The target was a MarR family winged helix-turn-helix transcriptional regulator from Bacillales.

Target sequence: MNPFDKYISTLLNQANTKIHTAVKNKIAPYQLAPEQSLILFVLRLEDGLTQKEIGELLGKDKANIARMAANLEEKGFIRREQDPESRRNLKLYLTPTGSKVYEEAYSVFEEYDALISNRLTPEELKQLKILLLKLMDF

Starting nanobody (VHH) sequence: EVQLVESGGGLVQAGGSLRLFCAASGFRLRLYWVAWLRQAPGKRREWVALIDVGDNTLYADSVKDRFTISRDNAKNTVSLQMNSLKPEDTAIYFCARLNYGGSPLWGQGTQVTVSS

In silico complex, binder last:
């Protein structure tokens, strides 16, 4: 028996890897990795978040966030300022260039979400969301 | 300190209504998906309702059209309006903060008891 048919965790990982690879390839011309684009999405929701707050939201350690933030700042997509309440924390802000890049990256994510959604009926999409919520530590 | 606190539970007659509140401190609730779950005695915890960062909602079939989840970002709260309550809705109700990669943050729970 094919182990991918036996284990649901393997199928979930395979589906995730396929989507991630497709998005990565489509946003590479904007000099973004998919995980870096999540930082831009979060800052679009709330500008001036600290690296600690972004790490907590994305489930990533502060060092990982700091490395990605430094890269995004070097590209001119964000700027960082020292948090007046903590020398160890930097606040991140979108630049105008970063805001434009966010819109292009968001369009790619929407396109791939629509590609997945168009393979399923509305009822199947609802059930899939419910099933995934049940699997996410509930 | 980062925490969630549920309130608004109590004893109510079947057919009645209750409104539960989930208050967050130490973080901005608007940035997270928030879920309500419930656990009846001797049963597994089951999800009830979800609200995402864009205010899109999902409901378990057992509560659809009777319960409404909503967010108040100014008060840093999420609420659950529960109408047309049934004895089967009797449970401890919890709110949970979800993120992309970490374990959920749970509240302590609030008891809802629906008498016939």
């Amino acid at each position: 028996m094919n182990p991918f048919d036996k284990y649901i965790s393997t199928l979930l990982n395979q589906a995730n890897t396929k989507i991630h690879t497709a998005v990565k390839n489509k946003i590479a011309p904007y000099q973004l990795a998919p995980e870096q684009s999540l930082i831009l999405f979060v800052l679009r929701l709330e500008d001036g978040l600290t690296q600690k707050e972004i790490g907590e939201l994305l489930g990533k350690d502060k060092a990982n966030i700091a490395r990605m933030a430094a890269n995004l700042e070097e590209k001119g997509f964000i700027r960082r300022e020292q948090d007046p309440e903590s020398r160890r924390n930097l606040k991140l802000y979108l630049t105008p260039t970063g805001s434009k890049v966010y819109e292009e990256a968001y369009s790619v994510f929407e396109e791939y979400d629509a590609l997945i959604s168009n393979r399923l009926t509305p009822e199947e999409l609802k059930q899939l969301k419910i099933l995934l919520l049940k699997l996410m530590d509930f | 300190e980062v925490q969630l606190v549920e309130s608004g539970g109590g004893l109510v007659q079947a057919g009645g209504s209750l409104r539960l509140f989930c208050a967050a401190s130490g973080f901005r609730l608007r940035l997270y998906w928030v879920a309500w779950l419930r656990q009846a005695p001797g049963k597994r915890r089951e999800w009830v309702a979800l609200i995402d960062v864009g205010d899109n909602t999902l409901y378990a079939d057992s509560v659809k059209d009777r319960f409404t989840i909503s967010r108040d970002n100014a008060k840093n709260t999420v609420s659950l309006q529960m109408n047309s309550l049934k004895p089967e809705d009797t449970a401890i109700y919890f709110c949970a903060r979800l993120n992309y990669g970490g374990s959920p943050l749970w509240g302590q729970g609030t008891q809802v008891t629906v008498s016939s």

All structures and effects described here were predicted, and none was measured.

The first mutant carried Y to F at position 100, in CDR3 (numbered sequentially along the chain). Predicted affinity was essentially unchanged, so the starting design remained the reference, the best design so far. Both residues lay against target L58 and formed a backbone hydrogen bond with target L57, suggesting that the hydroxyl group contributed little.

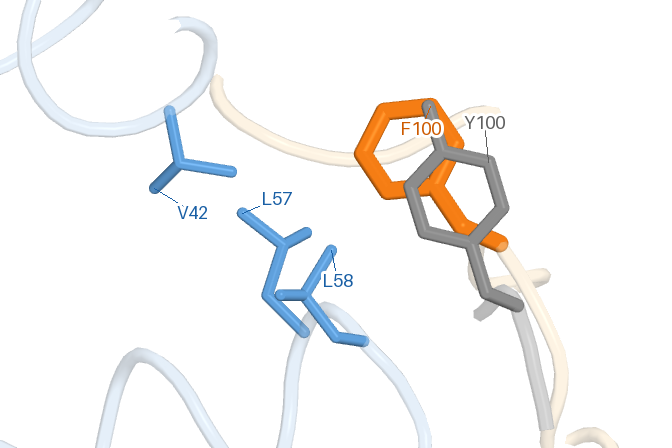
Y to F at position 100, with the old side chain in gray, the new one in orange and target V42, L57 and L58 in blue. Only one of the repeated predictions is pictured each time, with dashes for its possible hydrogen bonds; the description keeps to bonds found in a majority of the models.

S to Q at position 103, also in CDR3, was predicted to improve binding and was carried forward. Serine had no persistent contact and glutamine only grazed target G59, so the benefit was probably indirect. Binder L50 and A96 gained packing against target F138, and binder Y100 against target L57, although binder R97 lost its salt bridge to target E56.

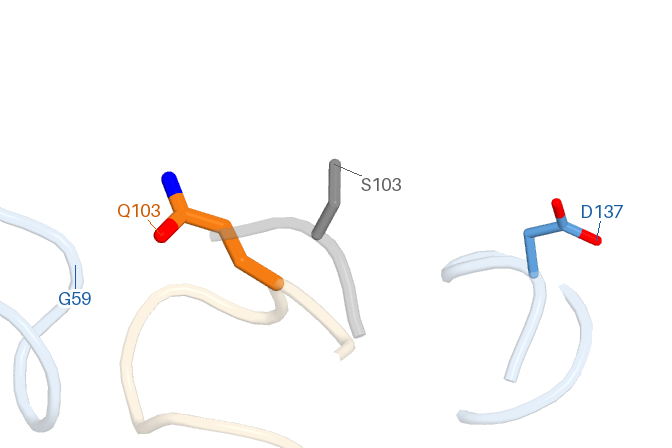
S to Q at position 103, with target G59 and D137.

Combining R to P at position 30 (CDR1) with G to A at position 102 (CDR3) gave a far lower predicted affinity, and both were discarded. R30 had formed a salt bridge with target E46 and a hydrogen bond to the backbone of target L45, whereas G102 only brushed target M136. The mutant could not be placed reliably on the target. Proline, which removes the charge and constrains the loop, was the likelier cause, but neither substitution was tested alone.

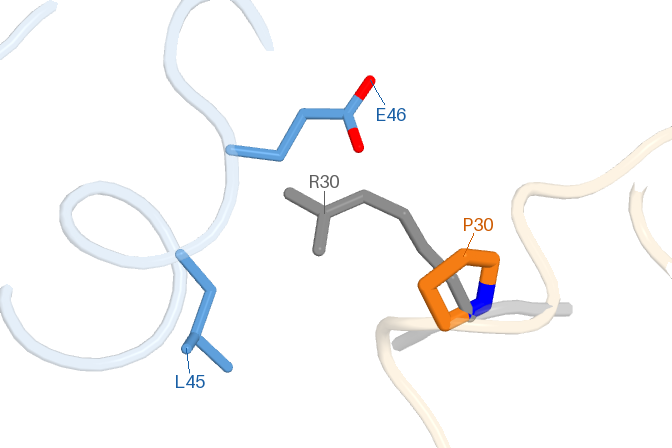
R to P at position 30, with target L45 and E46.

The mutant with V to I at position 53, in CDR2, was expected to be a weaker binder and was set aside. Either side chain rested on target L45. Elsewhere, binder L31 lost contact with target L57, and binder A35 and L50 with target F138, perhaps reflecting a shift in the pose.

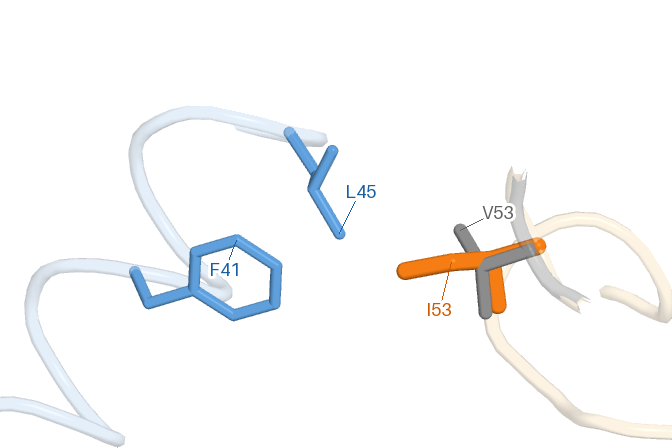
V to I at position 53, with target F41 and L45.

Q to K at position 103 was predicted to impair binding, so glutamine stayed. The marginal contact with target G59 disappeared, and binder A35, L50 and A96 all parted from target F138. As before, this position appeared to act through packing elsewhere.

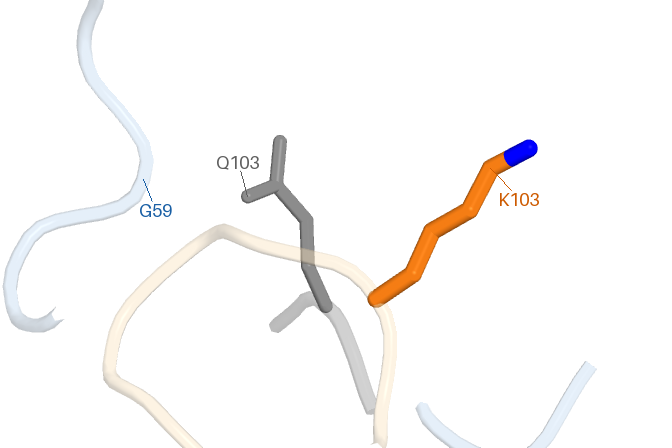
Q to K at position 103, with target G59.

With L to F at position 31, in CDR1, predicted affinity was far lower, and leucine was retained. It had nestled among target L45, E46, L49 and L57. Phenylalanine kept all of these but L49, while binder R28, L50 and N99 also lost packing contacts. The larger, rigid ring probably fitted this site poorly despite being hydrophobic.

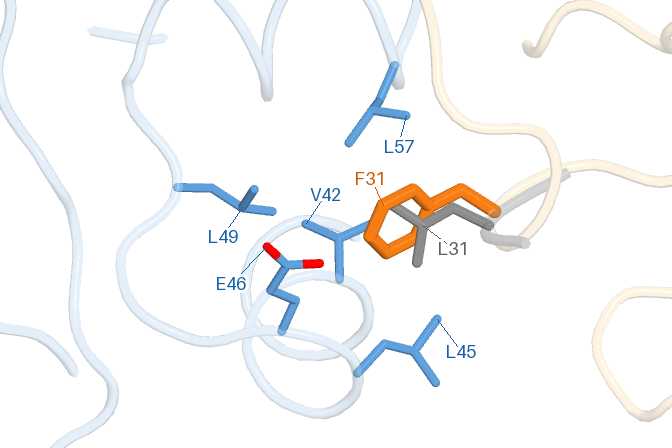
L to F at position 31, with target V42, L45, E46, L49 and L57.

G to A at position 101, in CDR3, gave a higher predicted affinity, and this mutant became the reference. Alanine, like glycine, only skimmed target L57, L58 and G59, but the adjacent binder Y100 now reached target F41. A less flexible backbone may have helped to position that ring.

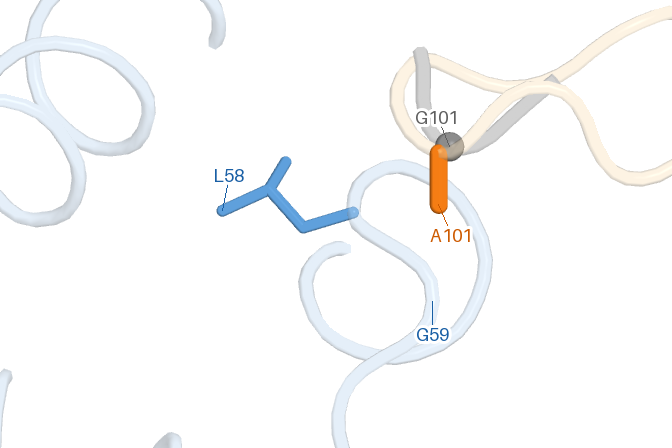
G to A at position 101, with target L58 and G59.

L to M at position 58, in CDR2, made no appreciable difference to predicted binding and was not adopted. Leucine had leaned on target K126, whereas methionine met target I130, apparently an even exchange.

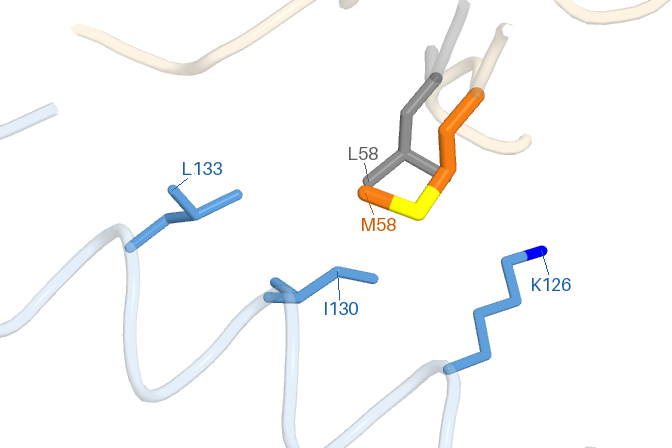
L to M at position 58, with target K126, I130 and L133.

V to I at position 53 was then tested in the presence of binder A101. Predicted affinity was similar to that of the reference, which kept its valine. Packing moved from target L45 to F41, and the earlier losses did not recur, suggesting that the cost of isoleucine depended on its surroundings.

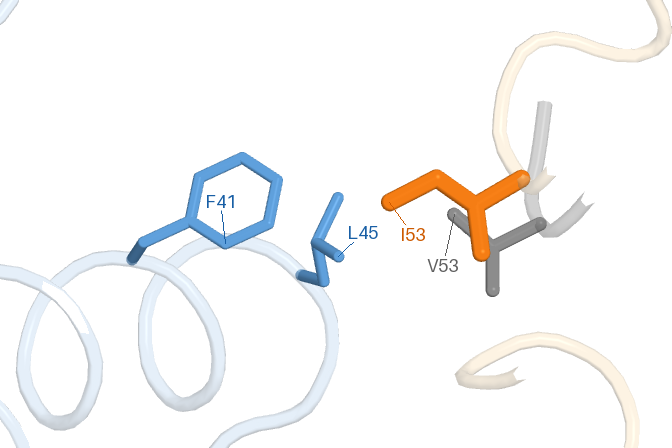
V to I at position 53, with target F41 and L45.

Y to F at position 100 was also repeated, and again predicted binding hardly changed. Tyrosine had packed against target F41 and L57, while phenylalanine engaged target L38, F41, V42 and L58. Both made the backbone hydrogen bond to target L57. The wider hydrophobic contact brought no evident advantage, and tyrosine stayed.

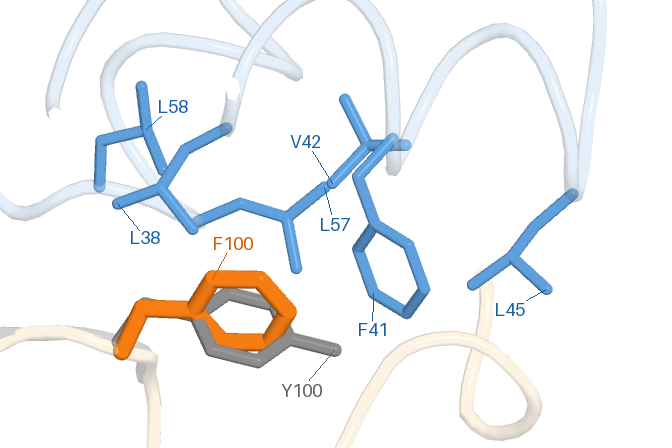
Y to F at position 100, with target L38, F41, V42, L45, L57 and L58.

Together, L to Q at position 58 and R to I at position 97 (CDR3) were predicted to impair binding, and neither was kept. Binder residue 58 switched from target K126 to K129, which binder W33 now also contacted, while residue 97 remained at the fringe of target F138. These contacts did not explain the decline or show which substitution was responsible.

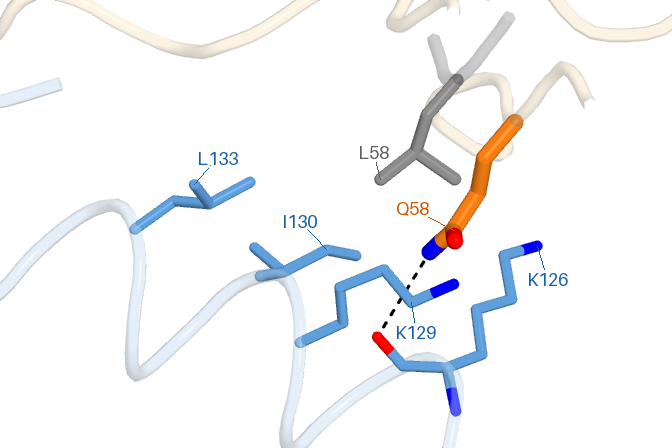
L to Q at position 58, with target K126, K129, I130 and L133.

A mutant pairing G to F at position 54 (CDR2) with P to L at position 104 (CDR3) was expected to be a stronger binder and became the reference. Where glycine had made no lasting contact, phenylalanine covered the hydrophobic helix residues F41 and L45 of the target. Leucine gave up proline's packing against target F138 and only lightly touched target M136 and D137. Binder W47 gained a hydrogen bond to the backbone of target L133, and binder L98 and W106 settled against target M136 and D137, respectively, although other contacts with target I130 and F138 were lost. Either substitution, or both, could have supplied the benefit.

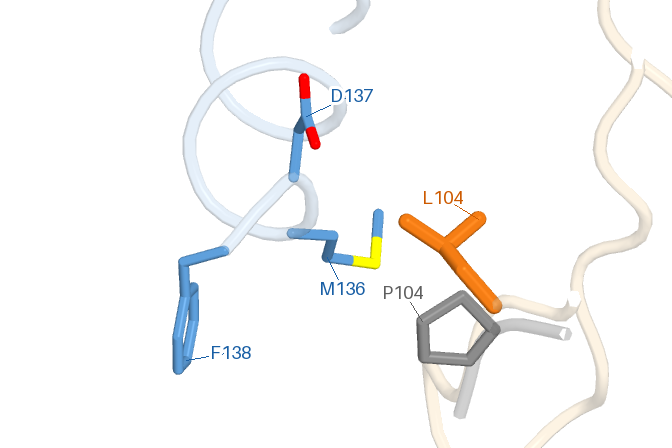
P to L at position 104, with target M136, D137 and F138.

F to Q at position 54 left predicted affinity about the same, and the reference stood. Glutamine lost target L45 and scarcely reached target F41. The aromatic packing therefore seemed dispensable, and the preceding gain may have owed more to replacing glycine or to the substitution at position 104.

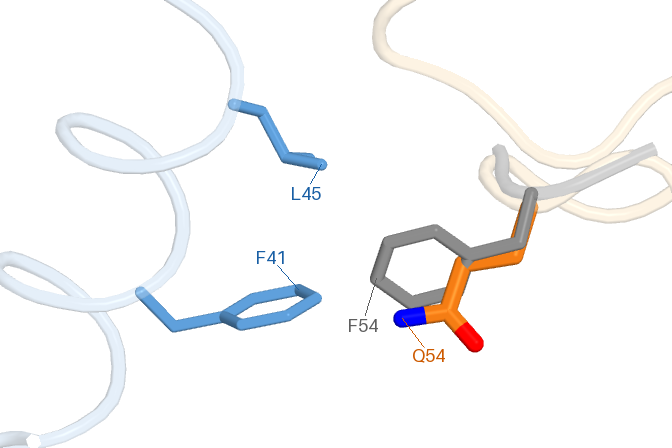
F to Q at position 54, with target F41 and L45.

Y to S at position 32, in CDR1, lowered predicted affinity and was rejected. Tyrosine had lain against target L57, which the short serine could hardly reach. The salt bridge from binder R30 to target E46 also disappeared, as did the contacts of binder W47 with target L133, so the ring may have steadied the wider interface.

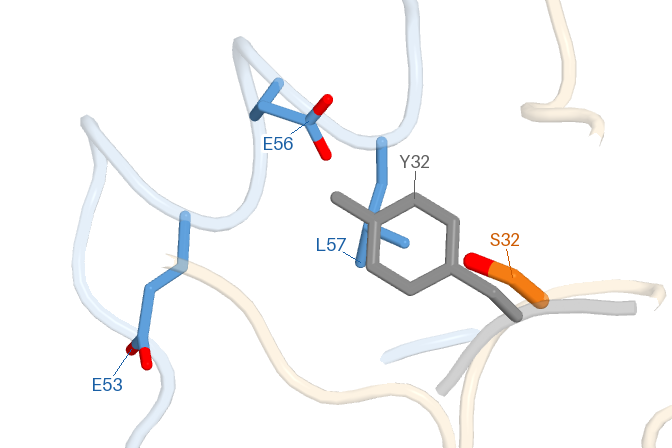
Y to S at position 32, with target E53, E56 and L57.

Y to F at position 32 combined with Y to D at position 100 was expected to yield a weaker binder, and both tyrosines were retained. F32 preserved packing against target L57 and added E56. D100 kept the backbone hydrogen bond but traded packing with target L38, F41 and L57 for L58. A carboxylate beside this hydrophobic patch was a plausible cause, although its effect was not isolated.

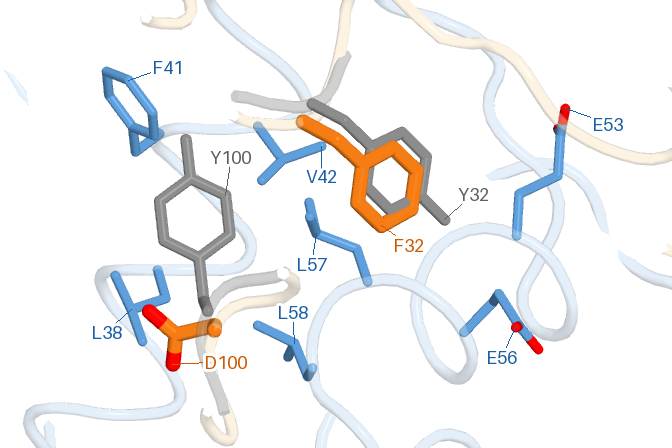
Y to D at position 100 and Y to F at position 32, with target L38, F41, V42, E53, E56, L57 and L58.

G to Y at position 102 with L to M at position 104 was predicted to impair binding, and the pair was dropped. Tyrosine turned a glancing contact with target M136 into packing against both L133 and M136, while methionine lost leucine's light contacts with target M136 and D137. Binder W47 lost its hydrogen bond to target L133 and its contact with K134, and binder L58 separated from target K126. These losses may have outweighed the new packing.

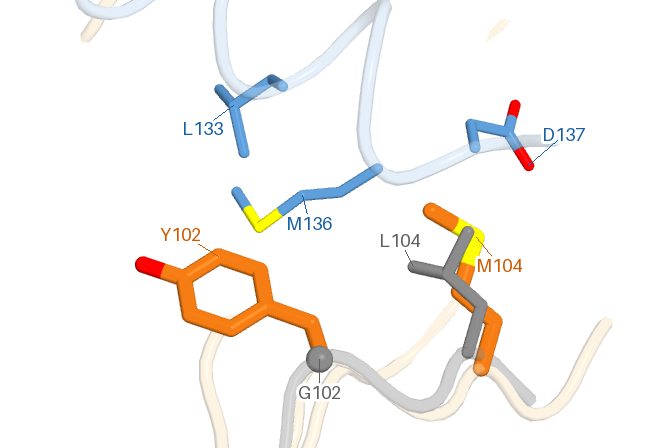
G to Y at position 102 and L to M at position 104, with target L133, M136 and D137.

The best design overall thus carried G to F at position 54, G to A at position 101, S to Q at position 103 and P to L at position 104. Its predicted affinity was far higher than that of the starting nanobody, and its interface was modelled with confidence.

Final sequence: EVQLVESGGGLVQAGGSLRLFCAASGFRLRLYWVAWLRQAPGKRREWVALIDVFDNTLYADSVKDRFTISRDNAKNTVSLQMNSLKPEDTAIYFCARLNYAGQLLWGQGTQVTVSS

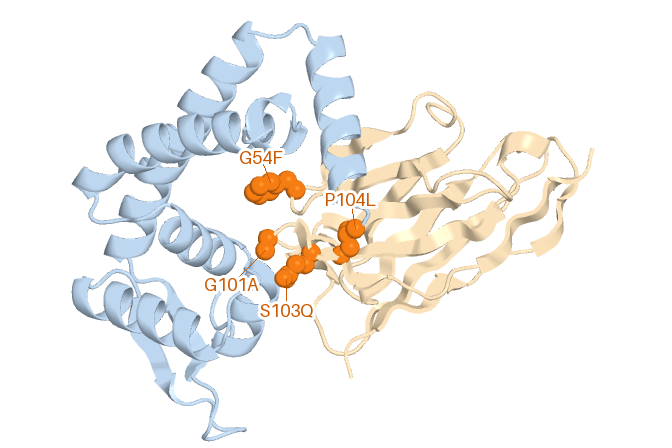
The whole final complex, with the target in pale blue, the binder in pale orange and the side chains that differ from the start as orange spheres.

Taken together, the predictions favored a binder that covered two hydrophobic helical surfaces and paired with the charges at their edges. On the first, binder R28 and R30 formed salt bridges with target E46, R28 also with E53, and a leucine at position 31 and an aromatic residue at 32 covered target L57. Position 100 was equally suited by tyrosine or phenylalanine, and both it and binder N99 hydrogen bonded to the target backbone. On the second, binder W47, L50, L98 and W106 lined the target stretch from L133 to D137, flanked by salt bridges from binder D61 to target K126 and from binder R45 to target D137. Several of these positions were never varied.

Around this core, the predictions favored binder A101, Q103 and the pairing of F54 with L104, probably in large part for indirect reasons, and tolerated glutamine at 54 and methionine at 58. They disfavored phenylalanine at 31 strongly, as well as serine at 32, lysine at 103 and, in one background, isoleucine at 53. Proline at 30, aspartate at 100 and the other substitutions in the unfavorable pairs also warranted caution, although none was tested alone.